Mutating a minibinder against a bacterial helix-turn-helix domain-containing protein

Target sequence: MEIDKIIADNLKRIREQKNLSLSQLSEKTGLSKVMLSQLEKGGSNPTINNIWKIANALDISYTALLDSTGSSAAVIERAQLSPQSSEDGHYRVLCYYASSAERSFEWFQMELDANCGYISVGHRSRALEYLIVQSGVLQIETHGQRYILRSGDAISFQASEPHIYSNLGETIVLANIINYYPV

Starting binder sequence: SRKEELREAAYLLAELAREWREEGGDDNEEDAELLEEVARKAFERSSGKGSEDEIVEYFEKAEDILEKKDKDSENVRRVLRIIRRYLRERRQR

Modelled complex:
Amino acid sequence: MEIDKIIADNLKRIREQKNLSLSQLSEKTGLSKVMLSQLEKGGSNPTINNIWKIANALDISYTALLDSTGSSAAVIERAQLSPQSSEDGHYRVLCYYASSAERSFEWFQMELDANCGYISVGHRSRALEYLIVQSGVLQIETHGQRYILRSGDAISFQASEPHIYSNLGETIVLANIINYYPV
Amino acid sequence: SRKEELREAAYLLAELAREWREEGGDDNEEDAELLEEVARKAFERSSGKGSEDEIVEYFEKAEDILEKKDKDSENVRRVLRIIRRYLRERRQR
């Protein structure tokens, strides 16, 4: 969508969430009330400096005003996601939430075909992986130890280190993975 | 077994790559990238997949790099032992 409309929707939503009038935001930003009103109507493209003034006054990141995911709730339909696959196609991940300046974690659903495995050689940053098995039987090998998880079982470990996923069963494994990036 | 040794080699290669990236330096970064690829290929072979000719090439490159490293590392010695056994057995076929 047009960047002017994205900024307008985000500005109005965030200002109202913080219970600020246009007059109060004008005082905090040093921008005129008329300019802020026009920004919220989608009629102008603010300068980079004006975006920084607004973000600082609202105590949000610069990119929060540019983020097109602005509603308080949004359904992510699995059918609309494009999986990323291993070379042999037997390990797949669907990204529900990517990490960003505003989100210190990412959320994937992993799929691993029956009697298949996948080695993750480790993430380039210090990440903690939190994994819960949704269905199937999953073995995870990390730090020289093997852990068997059944549906409903969860584990956490250092994703920056190598780990191996193995599907020990005859049905597909589905699991949810959150990779958290501590500061 | 051969499959278990290859799986272990894959894990050890990935672990060494991580350690070398943490030590830093352009040479270590380049070597770590190679070890990561070798780890993936060894894992494929441990699962009965992938190309035999390809893993032999990767193992030869990994051997060259590992021989130049500190032999006091147990992980280096162990993965070298696995690689050398694999290469020796292939030459005899």
């Amino acid at each position: 969508m047009e960047i002017d409309k994205i900024i307008a929707d985000n500005l109005k939503r965030i200002r109202e969430q913080k219970n600020l009038s246009l007059s109060q935001l004008s005082e905090k930003t040093g921008l005129s009330k008329v300019m802020l009103s026009q920004l919220e109507k989608g009629g102008s493209n603010p300068t980079i400096n004006n975006i920084w003034k607004i973000a600082n006054a609202l105590d949000i990141s610069y990119t929060a005003l540019l983020d097109s995911t602005g509603s308080s709730a949004a359904v992510i339909e699995r059918a609309q996601l494009s999986p990323q696959s291993s070379e042999d196609g037997h390990y797949r991940v669907l990204c529900y939430y990517a990490s960003s300046a505003e989100r210190s974690f990412e959320w994937f659903q992993m799929e691993l075909d029956a009697n298949c495995g996948y080695i993750s050689v480790g993430h380039r940053s210090r990440a903690l992986e939190y994994l819960i098995v949704q269905s199937g039987v999953l073995q995870i090998e990390t730090h020289g130890q093997r852990y068997i998880l059944r549906s409903g079982d969860a584990i956490s470990f250092q994703a920056s280190e190598p780990h191996i996923y193995s599907n020990l069963g005859e049905t597909i494994v589905l699991a949810n993975i959150i990779n958290y990036y501590p500061v | 077994s051969r499959k278990e040794e290859l799986r272990e080699a894959a894990y050890l290669l990935a672990e060494l790559a991580r350690e070398w990236r943490e030590e830093g330096g352009d040479d270590n970064e380049e070597d770590a990238e190679l070890l990561e690829e070798v780890a993936r290929k060894a894992f494929e072979r441990s699962s009965g997949k992938g190309s035999e000719d390809e893993i032999v090439e990767y193992f030869e490159k990994a051997e060259d790099i590992l021989e130049k490293k500190d032999k006091d590392s147990e992980n280096v010695r162990r993965v070298l032992r696995i690689i050398r056994r694999y290469l020796r057995e292939r030459r005899q076929r």

The site consisted of target strands, including C116 to I119, E141, R146 and I164, and loops bearing V121 and P162. Binder helix 1 lay along E141, R146 and P162, while helix 2 covered G117 to V121. All structures and effects reported here came from computational prediction rather than measurement. Each step was compared with the working design, the best sequence up to that point.

The first step combined F43L, S47L and K49R. In helix 2, F43 had packed on target G117, Y118, I119 and I164, and S47 had lacked a steady partner; loop residue K49 had paired with target D88. The predicted effect was a probable improvement, and all three mutations were kept. L43 covered the same patch, while L47 and R49 reached target C116. Wider coverage of the strand may have helped, though no single mutation could be credited.

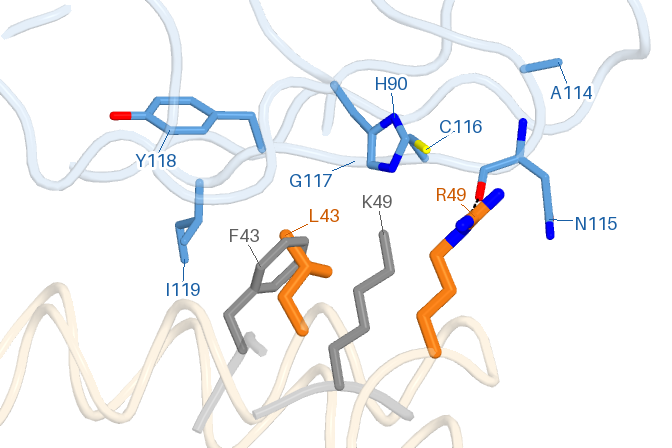
F43L and K49R near target C116 to I119, with old side chains gray, new ones orange and target residues blue. In every panel, a dashed line is a polar contact in that particular model; the text follows the consensus of the predictions, so the two can differ.

E36K reversed the charge of a helix 2 residue resting on target V121. The variant behaved as an improved binder in the model and became the working design. K36 still touched V121, joined now by binder A17 and R18. Lysine's long hydrocarbon stem may have suited the valine better than glutamate did.

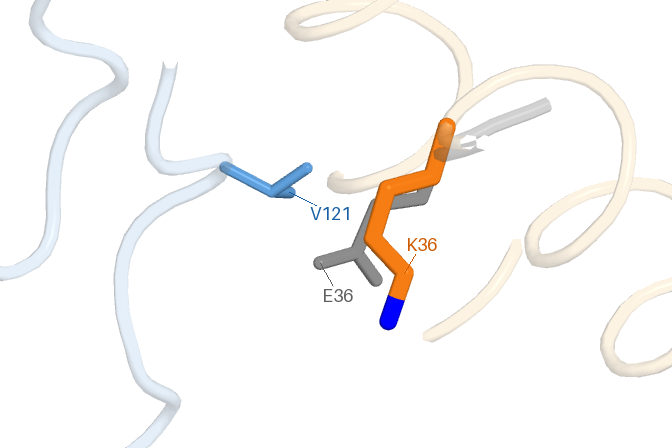
E36K beside target V121.

R7F replaced a helix 1 arginine that formed a salt bridge with target E141, hydrogen-bonded to S166 and packed on I164, close to the like-charged R146. According to the model, it likely diminished binding greatly, and it was dropped. F7 packed on E141, R146 and I164, but in this background packing apparently could not replace the polar bonds.

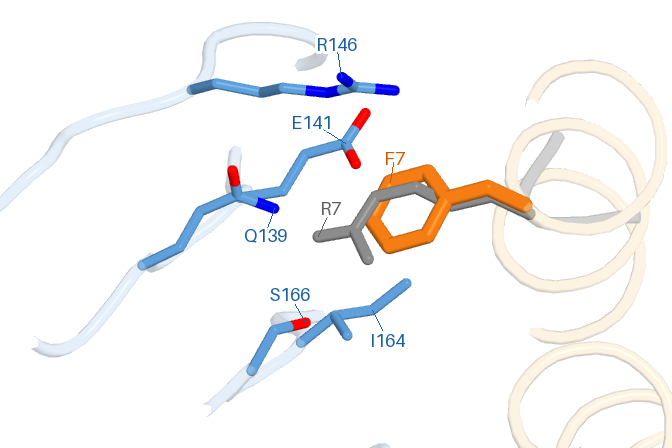
R7F among target E141, R146, I164 and S166.

R7K was then tried with A17D and R40K. Besides the R7 network, this altered A17, which lay on target V121, and R40, which hydrogen-bonded to Y118 and the I119 backbone. The prediction was a severe impairment, and none was kept. No reliable complex emerged. Lysine offers fewer hydrogen bonds than arginine, and aspartate suits a valine neighbor poorly, but the causes were inseparable.

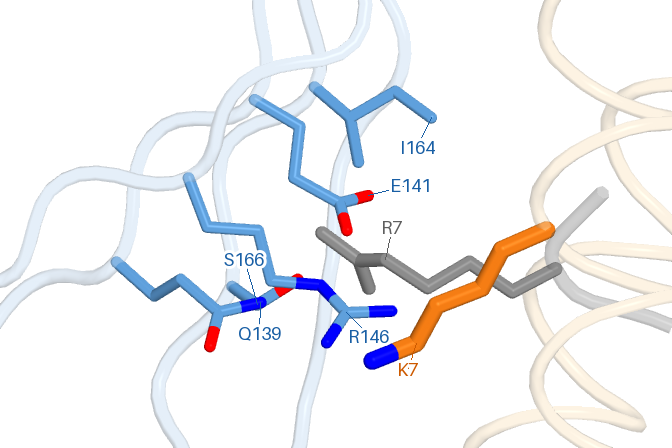
R7K near target E141, R146 and S166.

L43Y enlarged the leucine seated on target G117, Y118, I119 and I164. The variant behaved as a badly compromised binder in the prediction and was discarded. The model could not place it confidently. Since phenylalanine had fitted here at the start, tyrosine's added hydroxyl was a plausible obstacle.

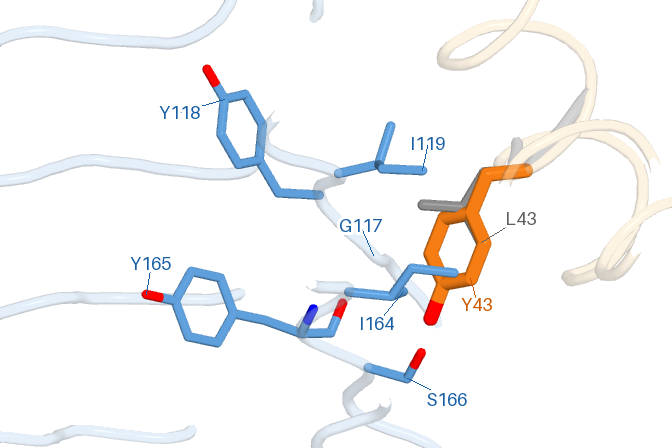
L43Y, laid onto the earlier design's pose, by target G117 to I119 and I164.

The next step joined R7H, R21V and A39L. R7 had bridged to target E141, R21 had hydrogen-bonded to the G122 backbone, and A39 had grazed I119. The model indicated much weaker binding, so the set was rejected. H7 hydrogen-bonded to E141, V21 met H123 and L39 packed on I119, while binder R40 lost its bond to Y118. The new packing apparently did not repay the lost arginine interactions.

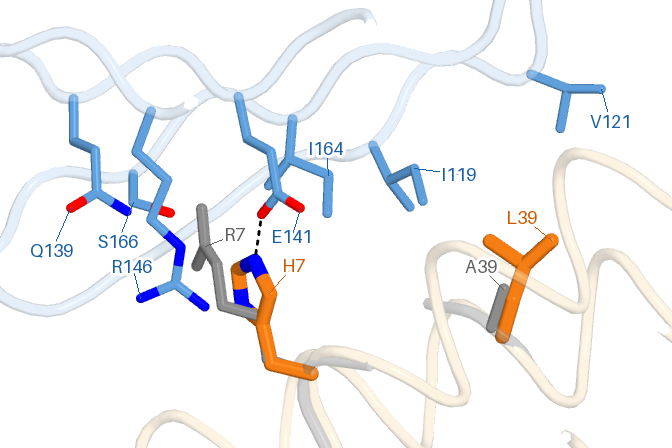
R7H and A39L near target E141, I164 and I119.

L47F put a ring in place of the leucine touching target C116. Its computed effect was a probable wash, and leucine stayed. F47 spread across target N115, C116, G117, S166 and L168, but binder R7 lost E141 and I164. A gain in one place may have been offset in another.

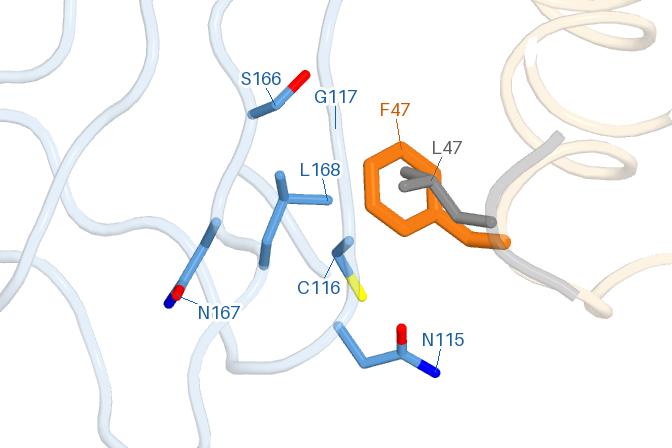
L47F beside target N115 to G117, S166 and L168.

E15Q, R40K and L43Y came together. E15 had brushed target P162, R40 had bonded to Y118 and I119, and L43 had occupied the patch beside them. The modelled variant was a far poorer binder and was set aside. Y43 reached the same patch, but K40 lost the hydrogen bonds, and binder A17 and R18 left V121. The result agreed with that of L43Y alone, without isolating the other mutations.

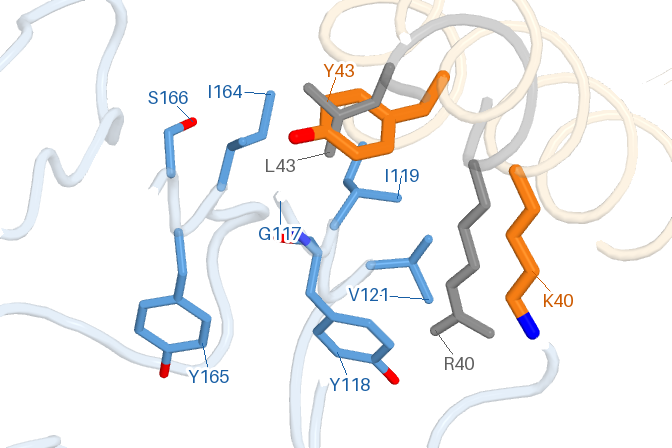
L43Y and R40K along target G117 to I119, V121 and I164.

R7M, A39T and R49K altered the partner of target E141, the alanine bordering I119, and an arginine bonded to the backbone of A114 and N115. Together they likely reduced binding sharply, according to the model, and were abandoned. No trustworthy pose was available to explain why, although methionine could not have kept the salt bridge.

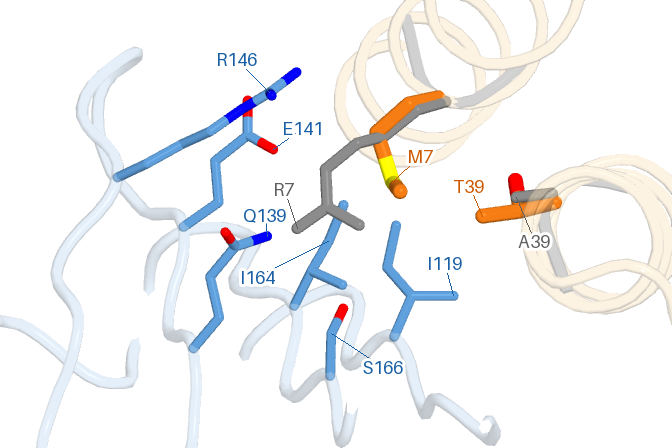
R7M and A39T, laid onto the earlier design's pose, near target E141 and I119.

E4D and A10T changed helix 1 residues that only skimmed target R146 and I119, respectively. The forecast was a probable impairment, and the pair was not retained. D4 formed a salt bridge with R146 and T10 packed on I119 and I164, but binder R7 lost I164 and A14 lost I119. The branched threonine may have crowded its neighbors off the surface.

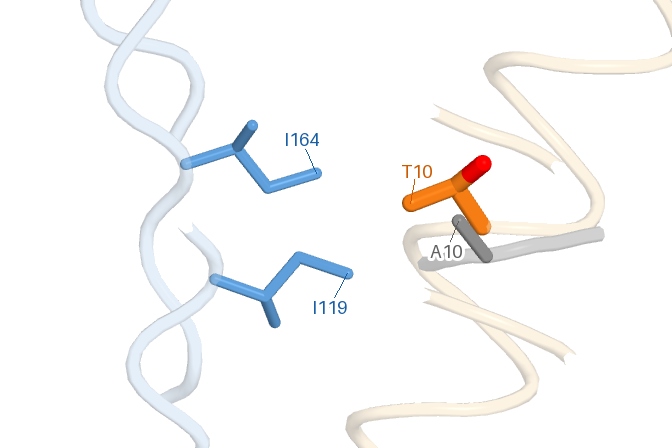
A10T against target I119 and I164.

A17P, K36P and R49E replaced both the alanine and the lysine on target V121, along with the arginine against N115 and C116. The variant behaved as a severely weakened binder in the model and was dropped. P36 still touched V121, but P17 and E49 had no lasting contacts. Proline disrupts helical hydrogen bonding, so distorted helices may have compounded the loss at the loop.

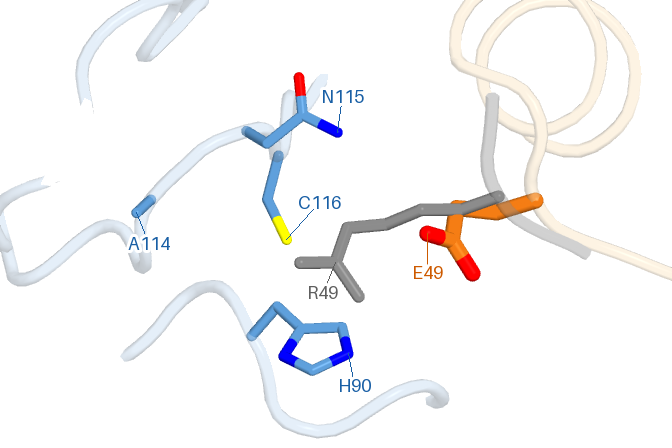
R49E near target A114, N115 and C116.

E4D and R7F returned, accompanied by E15V. E4 and E15 had only lightly touched target R146 and P162, whereas R7 held its network around E141. From what the model said, the combination likely enhanced binding, and it became the working design. D4 paired with R146, F7 packed on Q139 and R146, V15 lay on P162, and binder Y11 gained a hydrogen bond to the G144 backbone. Helix 1 seemed to have settled into a different fit, with a ring replacing the positive charge beside R146. R7F had fared badly alone, so its effect evidently depended on its companions.

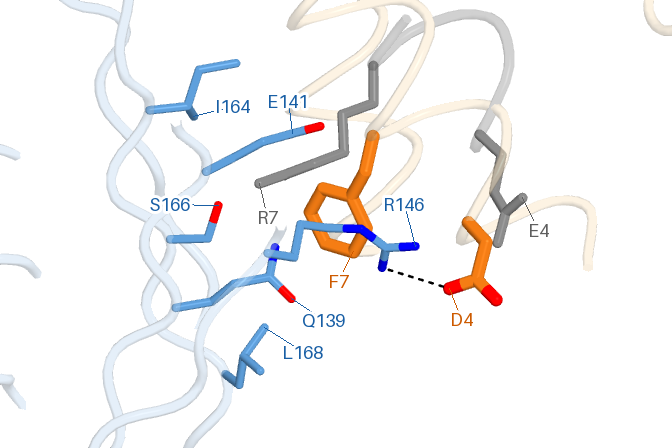
R7F and E4D near target Q139, E141 and R146.

F7L, E8Q and L43I followed. F7 had rested on target Q139 and R146, E8 had grazed E141, and L43 had covered G117 to I119 and I164. A large impairment was predicted, and none was adopted. L7 retained only R146, Q8 had no steady partner, I43 lost G117 and Y118, and binder Y11 left G144. Both helices seemed to fit less closely, with isoleucine's earlier branch perhaps limiting its reach.

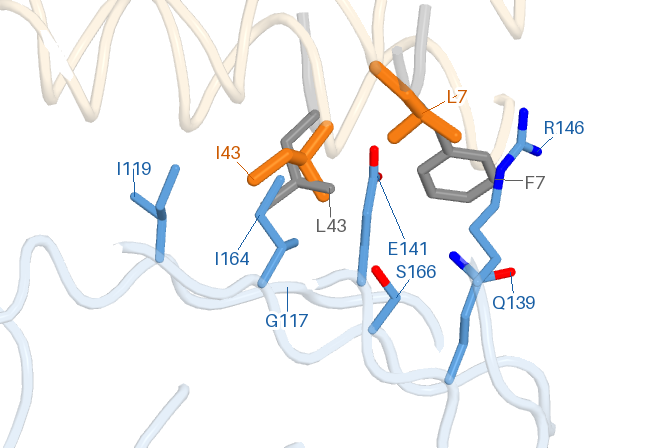
L43I and F7L near target I119, I164 and R146.

V15I and R18A changed residues lying on target P162, with R18 also bonded to the V121 and S160 backbones; E67K changed a helix 3 residue without target contacts. The variant was a compromised binder in the model and was not kept. I15 and A18 both touched P162, but alanine could not supply the arginine's hydrogen bonds, a plausible source of the decline.

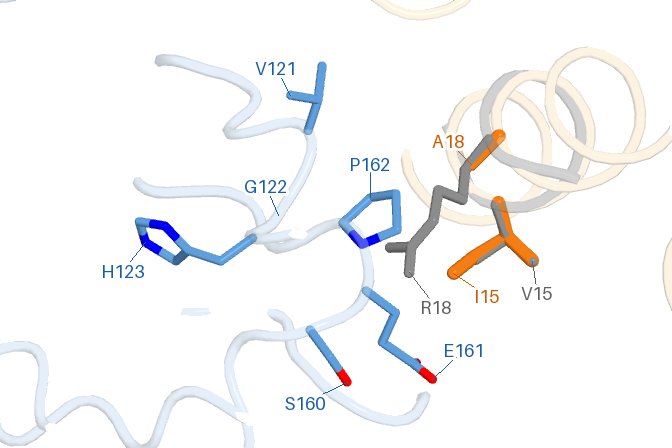
R18A and V15I near target V121, S160 and P162.

K3R and E8T altered helix 1, where K3 had no steady partner and E8 sat at the edge of target E141. The model suggested that they likely strengthened binding, and both were carried forward. R3 made no lasting contact, while T8 hydrogen-bonded to target R146. That bond, and the removal of an acid near E141, offered an explanation, though E8T was never tested alone.

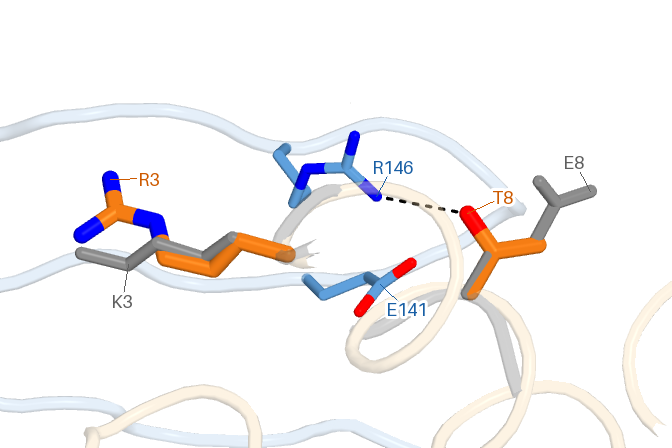
E8T and K3R near target E141 and R146.

Q92S changed a helix 4 residue that had no steady contact with the target. The prediction was a probable wash, and glutamine remained. S92 also stayed clear of the target, consistent with the unchanged result.

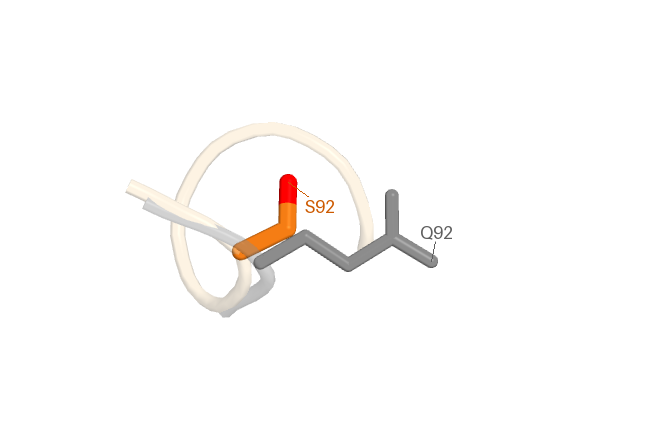
Q92S, with no target residue close enough to be drawn.

The best design overall carried K3R, E4D, R7F, E8T, E15V, E36K, F43L, S47L and K49R. It was predicted to bind far better than the start, with a confidently modelled interface.

Final binder sequence: SRRDELFTAAYLLAVLAREWREEGGDDNEEDAELLKEVARKALERSLGRGSEDEIVEYFEKAEDILEKKDKDSENVRRVLRIIRRYLRERRQR

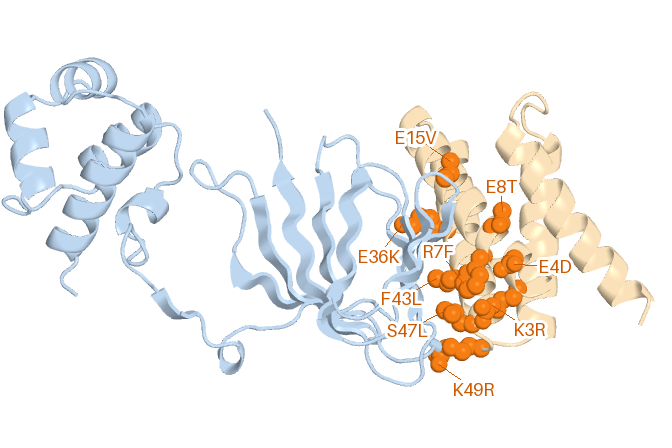
The final complex, with the target pale blue, the binder pale orange and side chains differing from the start as orange spheres.

For this target, the predictions favored a helix 1 that surrounded target R146 with aspartate at binder position 4, phenylalanine at 7 and threonine at 8, supported as a group rather than singly. Y11 bonded to the backbone of the target's H143 and G144, while valine at 15 and arginine at 18 covered P162, the arginine also bonding to the S160 backbone. On helix 2, the model favored lysine at 36 against target V121 and leucine at 43 on G117 to I119 and I164. Leucine or phenylalanine served at 47, beside target C116, which R49 also touched.

The predictions argued most directly against tyrosine at 43 and against exchanging R7 for phenylalanine without accompanying changes. Helical prolines, threonine at 10, isoleucine at 43 and replacement of the arginines at 18, 40 or 49 appeared only in poorer combinations, so the model disfavored them with less certainty.